# Tuning a helical minibinder against a flagellar operon protein

The target was a flagellar operon protein of the TIGR03826 family from Alicyclobacillus, possibly a single domain of it. All structures and binding effects described here came from model predictions, not from experiments.

Target sequence: MPFANCRRCGRLFNRVGRDICPACVAEEERAFIKVRDHLRQHPNVTITELAEATGVDAGIILEMIRDGRLVVRGYPNMFYPCERCGQPVQQGRYCARCADELSQELRRASQTLSDRVRGTRGHGYFISGQGTGQGPNE

Starting binder: SENLSPEELEEEKERRLERLERARRNMQRYLKRRARRARGSPGWKKRYRAKDRFFDRQFKRAERKIRAL

Computed backbone of the complex, before any changes:
Amino acid sequence: MPFANCRRCGRLFNRVGRDICPACVAEEERAFIKVRDHLRQHPNVTITELAEATGVDAGIILEMIRDGRLVVRGYPNMFYPCERCGQPVQQGRYCARCADELSQELRRASQTLSDRVRGTRGHGYFISGQGTGQGPNE
Amino acid sequence: SENLSPEELEEEKERRLERLERARRNMQRYLKRRARRARGSPGWKKRYRAKDRFFDRQFKRAERKIRAL
Repeated sequence: MPFANCRRCGRLFNRVGRDICPACVAEEERAFIKVRDHLRQHPNVTITELAEATGVDAGIILEMIRDGRLVVRGYPNMFYPCERCGQPVQQGRYCARCADELSQELRRASQTLSDRVRGTRGHGYFISGQGTGQGPNE
Repeated sequence: SENLSPEELEEEKERRLERLERARRNMQRYLKRRARRARGSPGWKKRYRAKDRFFDRQFKRAERKIRAL
């Protein structure tokens, strides 16, 4: 059962945790180190300049930021587009305005769904760990 | 640079422009892949176009900086 296809390269590998193979994990780690080190030495770069300087695709750099591996908060030119409106942000997936709008939309949709389809598990929000305080990496 | 010849400077600019163009193409492929995966969700085309314009502006600025060296 532990065999899976690597999501990045497609090779079959013995999956122990990640959904990418050890070779792709190693490539990601090397890319991350280059990106992190260059950003520290050149704090004023944009994501595009960082990609040019390191040879690491800007899309991969974006994934590092969104995965939380690369923290860009505090770097003056490390902006990327809000997932909803495309305005520049420096952390998270959404600018403050879009995050607020999405929160309001989710609250309204949740109440509408509750009013129309009343069920114990129909909410999709029943996450047993939500109130326990456990960290995901624990 | 303090001691690059004009020829050496132009070679460095060309190397950097080549890397920038590769990065631009790779970002375009990345954005197209994500847009394809997002098909069916409302507003996916608008999100793709916004990201594309954002990075196109960044790549153009980076190009100008390299050419101004």

The 69-residue starting design met the target with two helices. The first lay along the target's Glu52, Asp57 and helical stretch from Ala58 to Glu63. The second ran from the target's strand around Pro81 to its Thr48 and Glu49.

Each candidate was made from the baseline, the best design up to that point, and compared with it. Mutated residues always belong to the binder.

## Arg19 to Gly and Lys51 to Leu

Arg19, in the first helix, formed a salt bridge with the target's Glu52 and hydrogen-bonded to its backbone. Lys51, in the second, rested against the target's Pro81 and Glu83. Versus the baseline, the pair was predicted to bind worse. No reliable pose emerged. Glycine removes the charge and destabilizes helices, but the two effects could not be separated.

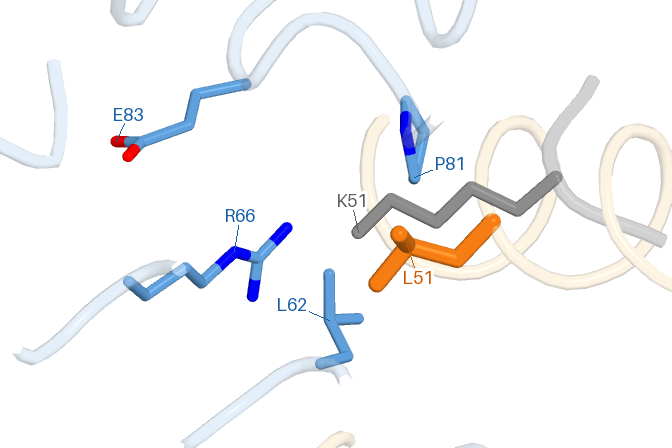
Lys51 to Leu near the target's Leu62, Pro81 and Glu83, with the old side chain gray, the new one orange and target residues blue. Only one of the repeated predictions is pictured each time, with dashes for its possible hydrogen bonds; the text follows the consensus of the predictions, so the two can differ.

## Phe59 to Leu

Phe59, in the second helix, leaned on the target's Thr48. The Leu variant performed worse than the baseline in the model. Its placement was uncertain, though leucine may cover the threonine less fully than a flat ring does.

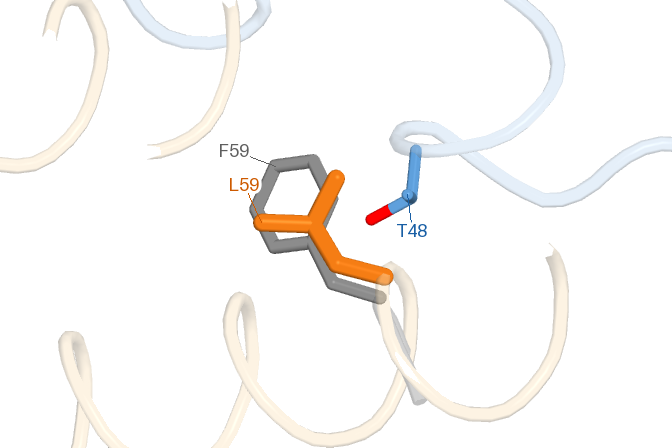
Phe59 to Leu, laid onto the baseline pose, beside the target's Thr48.

## Tyr30 to Leu and Gln58 to Asn

Tyr30, in the first helix, covered the target's Gly59 and Glu63. Gln58, in the second, touched the target's Thr46 and hydrogen-bonded to Thr48, including its backbone. When both mutations were introduced, predicted binding weakened. The complex was poorly defined, and either shorter side chain might have fallen short of its partners.

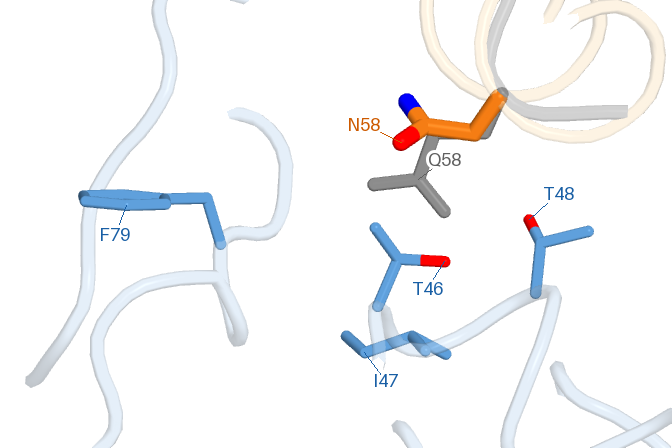
Gln58 to Asn, laid onto the baseline pose, near the target's Thr46 and Thr48.

## Phe54 to Trp

Phe54, in the second helix, nestled among the target's Phe79, Tyr80, Pro81 and Pro88. Relative to the baseline, tryptophan weakened the computed association. No dependable pose was found, but the larger ring may not have fitted this hydrophobic patch.

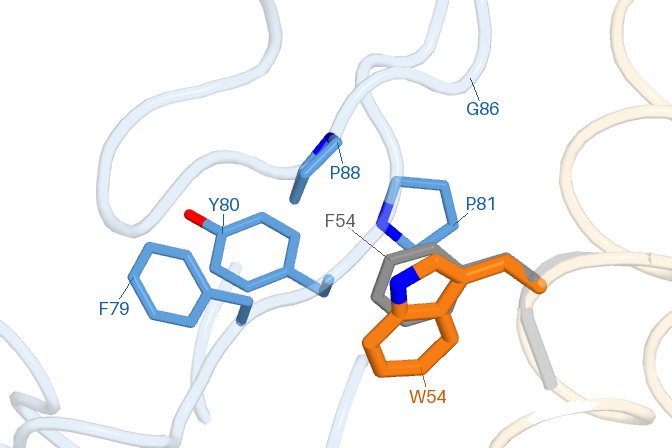
Phe54 to Trp, laid onto the baseline pose, among the target's Phe79, Tyr80, Pro81 and Pro88.

## Phe54 to Ala

This candidate cut the ring lying on that same patch back to a methyl group. Binding after the mutation was predicted to be reduced. The model could not settle on a pose. With both a larger and a smaller residue faring worse, the patch seemed to suit phenylalanine's size.

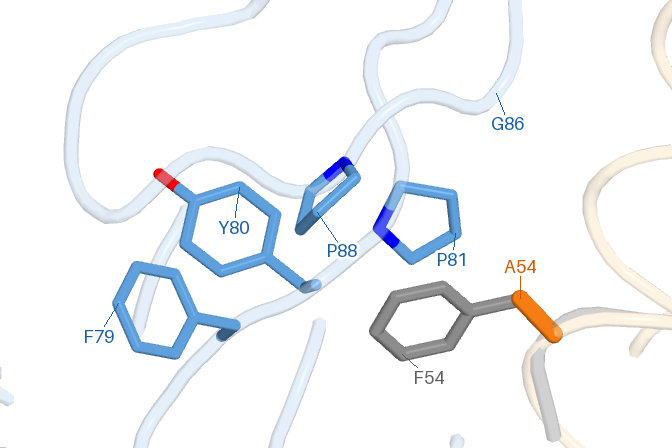
Phe54 to Ala, laid onto the baseline pose, facing the target's Phe79, Pro81 and Pro88.

## Arg19 to Leu and Tyr30 to Gly

Arg19 paired with the target's Glu52, while Tyr30 lay over its Gly59 and Glu63. This candidate was expected to bind worse than the baseline. Its docking was unresolved. Losing a charge pair, losing a ring or placing glycine in a helix could each have contributed.

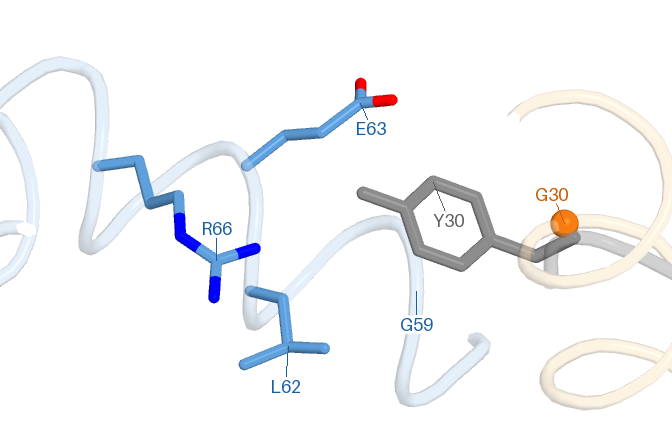
Tyr30 to Gly, laid onto the baseline pose, opposite the target's Gly59 and Glu63.

## Arg16 to His and Phe55 to Val

Arg16, in the first helix, made a salt bridge with the target's Glu52. Phe55, in the second, touched the target's Leu62 and Pro81. The double variant performed worse than the baseline in the prediction. It had no trustworthy pose. Histidine is mostly uncharged and valine is short, so either contact could have suffered.

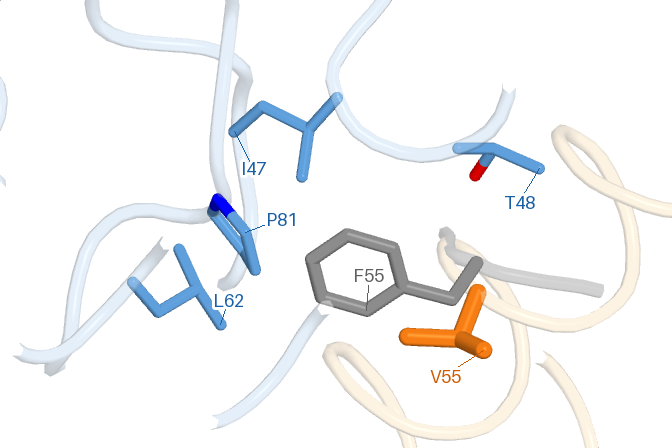
Phe55 to Val, laid onto the baseline pose, near the target's Leu62 and Pro81.

## Lys51 to Phe

Lys51 lay against the target's Pro81 and Glu83, without a salt bridge. When phenylalanine was introduced, modelled binding improved. The ring kept both contacts and also reached the target's Leu62, probably burying more nonpolar surface than lysine had. Phe51 was carried forward.

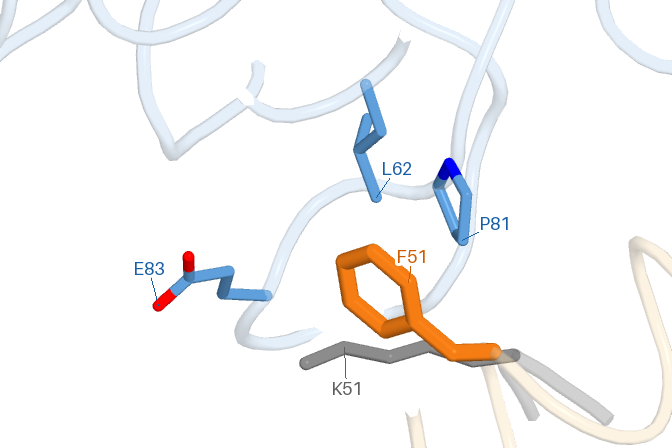
Lys51 to Phe beside the target's Leu62, Pro81 and Glu83.

## Leu20 to Phe and Arg34 to Lys

In the first helix, Leu20 touched the target's Glu52. Arg34 sat near the target's like-charged Arg66 and, in this baseline, formed a salt bridge with its Glu83. Together, the mutations greatly weakened the predicted association. No credible pose remained to show whether the added bulk or the shorter basic side chain was responsible.

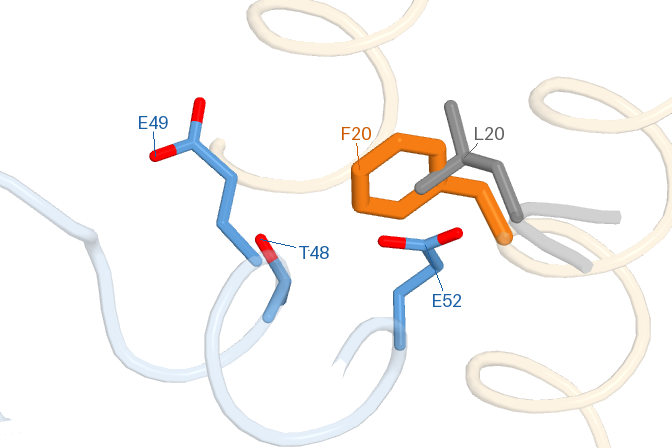
Leu20 to Phe near the target's Thr48, Glu49 and Glu52.

## Ala23 to Leu

Ala23, in the first helix, only grazed the target's Ala51. Predicted binding after the change to leucine was greatly improved. Leu23 pressed against the target's Ala51, Glu52 and Asp57, apparently filling space that alanine had left empty. Even acidic residues offer carbon atoms for such packing. Leu23 joined Phe51 in the baseline.

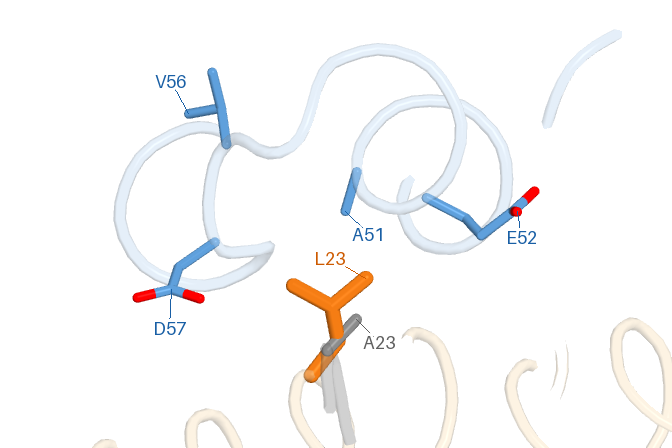
Ala23 to Leu among the target's Ala51, Glu52, Val56 and Asp57.

## Gln58 to Met and Phe59 to Gly

Both residues met the target's Thr48, Gln58 through hydrogen bonds and Phe59 through its ring; Gln58 also touched the target's Thr46. Versus the baseline, the pair was computed to bind far worse. The binder could not be placed reliably. Removing the ring was a plausible cause, given the Leu59 result, but methionine's share was unknown.

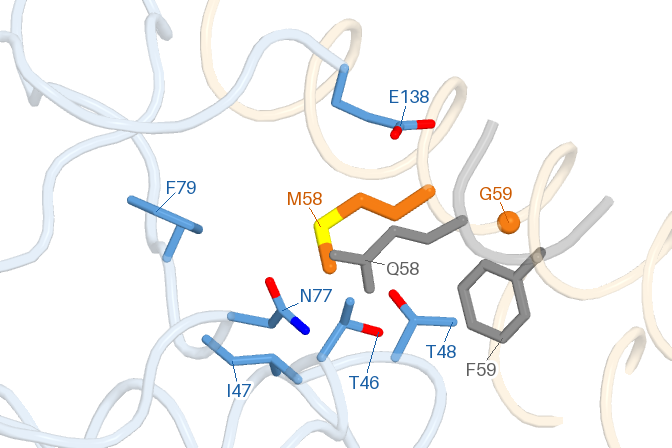
Gln58 to Met and Phe59 to Gly near the target's Thr46, Ile47 and Thr48.

## Leu23 to Tyr

Leu23 occupied the space bordered by the target's Ala51, Glu52 and Asp57. The Tyr variant performed far worse than the baseline in the model. It yielded no convincing pose. A space that accommodated leucine better than alanine was probably too tight for a rigid aromatic ring.

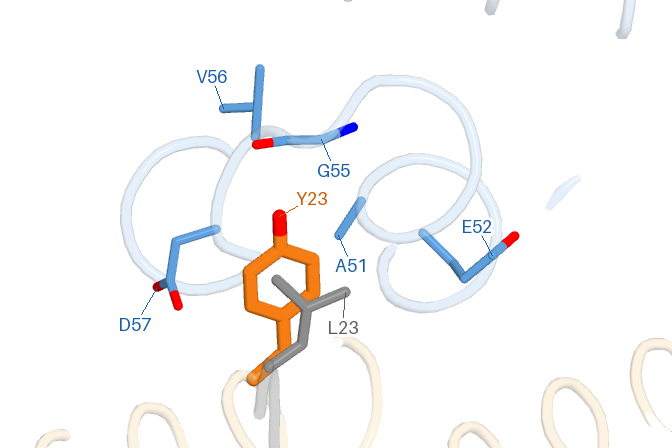
Leu23 to Tyr beside the target's Ala51, Glu52 and Asp57.

## Phe55 to Val

Phe55 now contacted the target's Ile47 and Pro81. When valine was introduced on its own, predicted binding was much weakened. The arrangement was uncertain, but valine is poorly suited to helices and probably could not span those two residues.

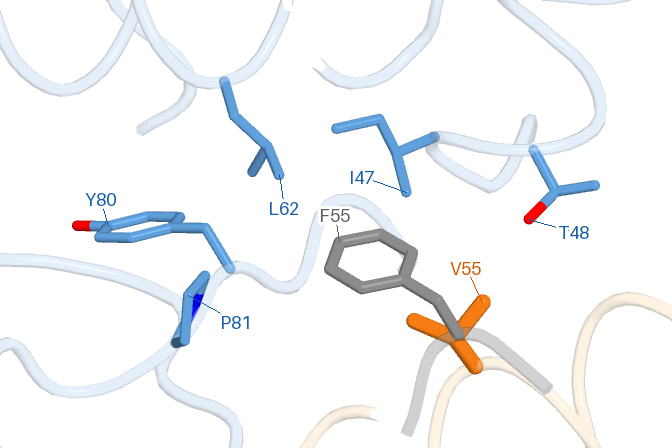
Phe55 to Val near the target's Ile47, Leu62 and Pro81.

## Phe55 to Leu

Here leucine replaced the ring between the target's Ile47 and Pro81. Relative to the baseline, it sharply weakened the modelled association. Leu55 only brushed Ile47, and the surrounding contacts shifted. The binder's Met27 gained the target's Leu62, and its Arg47 moved from the target's Glu83 to Cys85 and Gly86. The binder's Phe51 and Phe54 lost the target's Glu83 and Tyr80, respectively. As with valine, hydrophobicity without the ring's reach seemed insufficient.

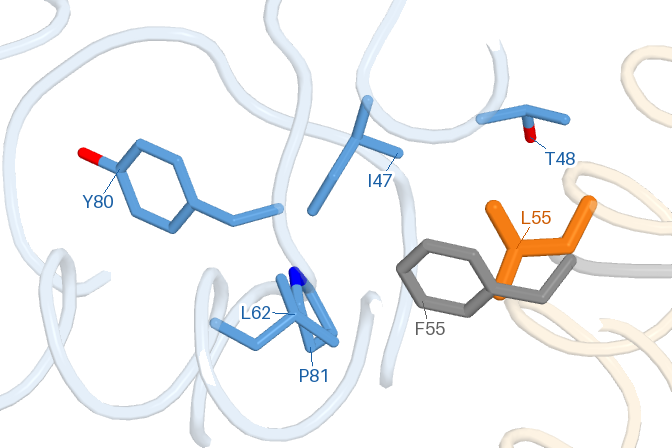
Phe55 to Leu near the target's Ile47, Tyr80 and Pro81.

## Arg16 to Ala

Arg16 supplied a salt bridge to the target's Glu52. Binding after the change to alanine was predicted to be greatly reduced. No firm pose was obtained, but alanine has neither the charge nor the length to make that bridge.

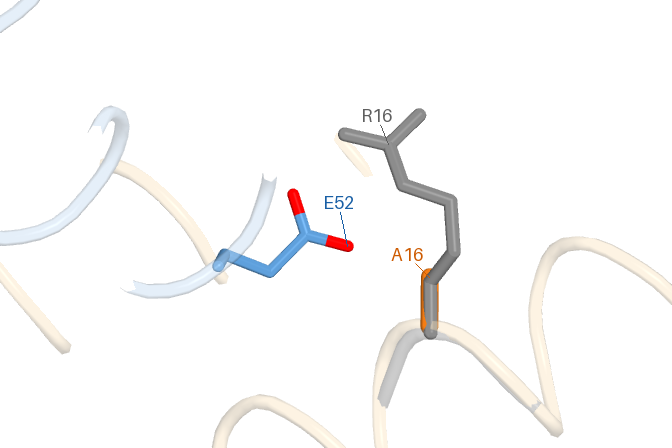
Arg16 to Ala, laid onto the baseline pose, opposite the target's Glu52.

## Asn26 to Lys and Phe51 to Leu

Asn26, in the first helix, hydrogen-bonded to the target's Asp57, while Phe51 touched its Leu62, Pro81 and Glu83. Versus the baseline, the pair was predicted to bind about equally well. Lys26 formed a salt bridge with Asp57, whereas Leu51 retained only Pro81. Among other shifts, the binder's Ala50 reached the target's Cys85, and its Gln58 lost the hydrogen bond to the target's Thr48 backbone. Gains may have offset losses, and neither mutation was kept.

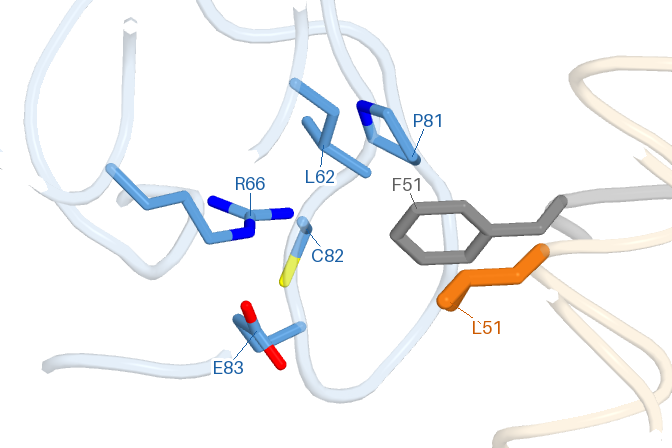
Phe51 to Leu near the target's Leu62, Pro81 and Glu83.

## Arg16 to Ser

This candidate put a small polar residue in place of the arginine paired with the target's Glu52. The Ser variant was computed to perform far worse than the baseline. Its position on the target was unclear. Like alanine, serine is short and neutral, again suggesting a need for a long, positive side chain.

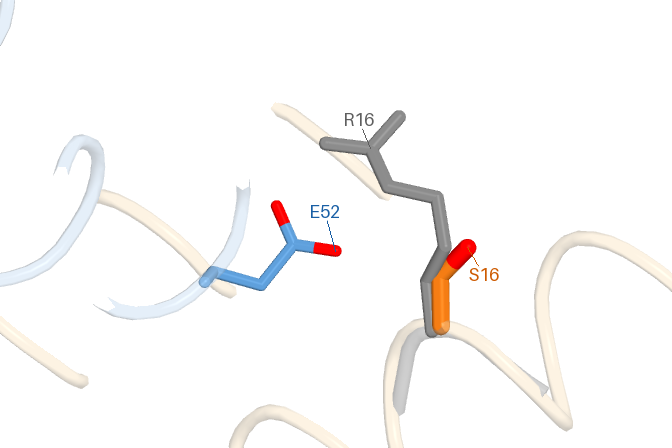
Arg16 to Ser, laid onto the baseline pose, opposite the target's Glu52.

## Gln58 to Ala and Ala62 to Asn

In the second helix, Gln58 touched the target's Thr46 and hydrogen-bonded to Thr48, while Ala62 barely reached its Thr48 and Glu49. When both mutations were introduced, predicted binding improved. Ala58 hydrogen-bonded to Thr48 through its own backbone, and Asn62 lay against Glu49 and hydrogen-bonded to the target's Glu52. The binder's Arg19 lost its salt bridge to Glu52, and its Met27 gained the target's Gly59. The new polar contact may have helped, but neither mutation was tested alone. Both were kept.

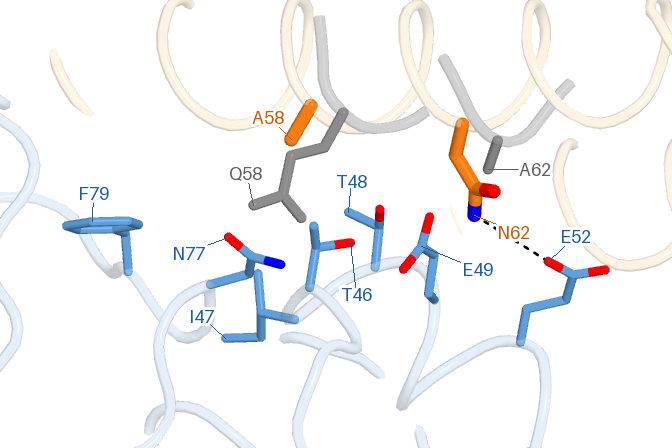
Gln58 to Ala and Ala62 to Asn near the target's Thr48, Glu49 and Glu52.

## The resulting design

The best design overall carried Ala23 to Leu, Lys51 to Phe, Gln58 to Ala and Ala62 to Asn. It was predicted to bind far better than the starting design, with a confidently modelled interface.

Final binder: SENLSPEELEEEKERRLERLERLRRNMQRYLKRRARRARGSPGWKKRYRAFDRFFDRAFKRNERKIRAL

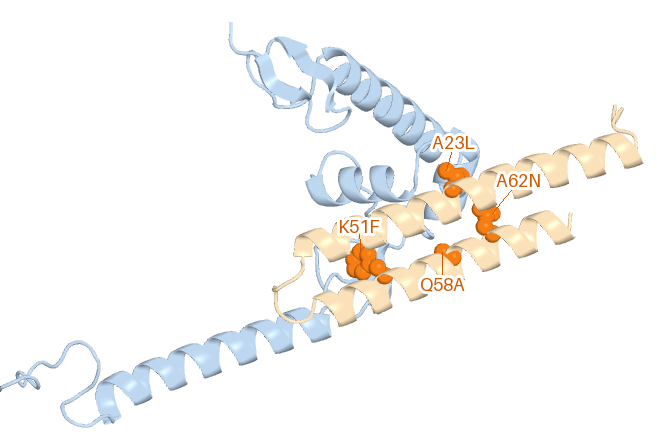
The final complex, with the target pale blue, the binder pale orange and side chains that differ from the start as orange spheres.

## What this target wants from a binder

The predictions favored phenylalanines along the binder's second helix: Phe54 on the target's Phe79, Tyr80, Pro81 and Pro88, Phe55 on its Ile47, Leu62 and Pro81, and Phe59 on its Thr48. Phe51 extended this cluster, although leucine there was tolerated alongside Lys26.

Around the target's Glu52, they favored a long, positive side chain at binder position 16 and a medium-sized aliphatic one at 23. Ala58 and Asn62 were favored as a pair. The binder's Asn26, Tyr30, Arg34 and Lys65 made polar contacts with the target's Asp57, Glu63, Glu83 and Glu49, respectively, though their individual value was not established.

The predictions argued against shrinking the rings at binder positions 54, 55 and 59, against Trp54 or Tyr23, and against short, neutral residues at 16. Overall, they favored side chains that filled the available space without exceeding it, flanked by partners for the target's acidic residues.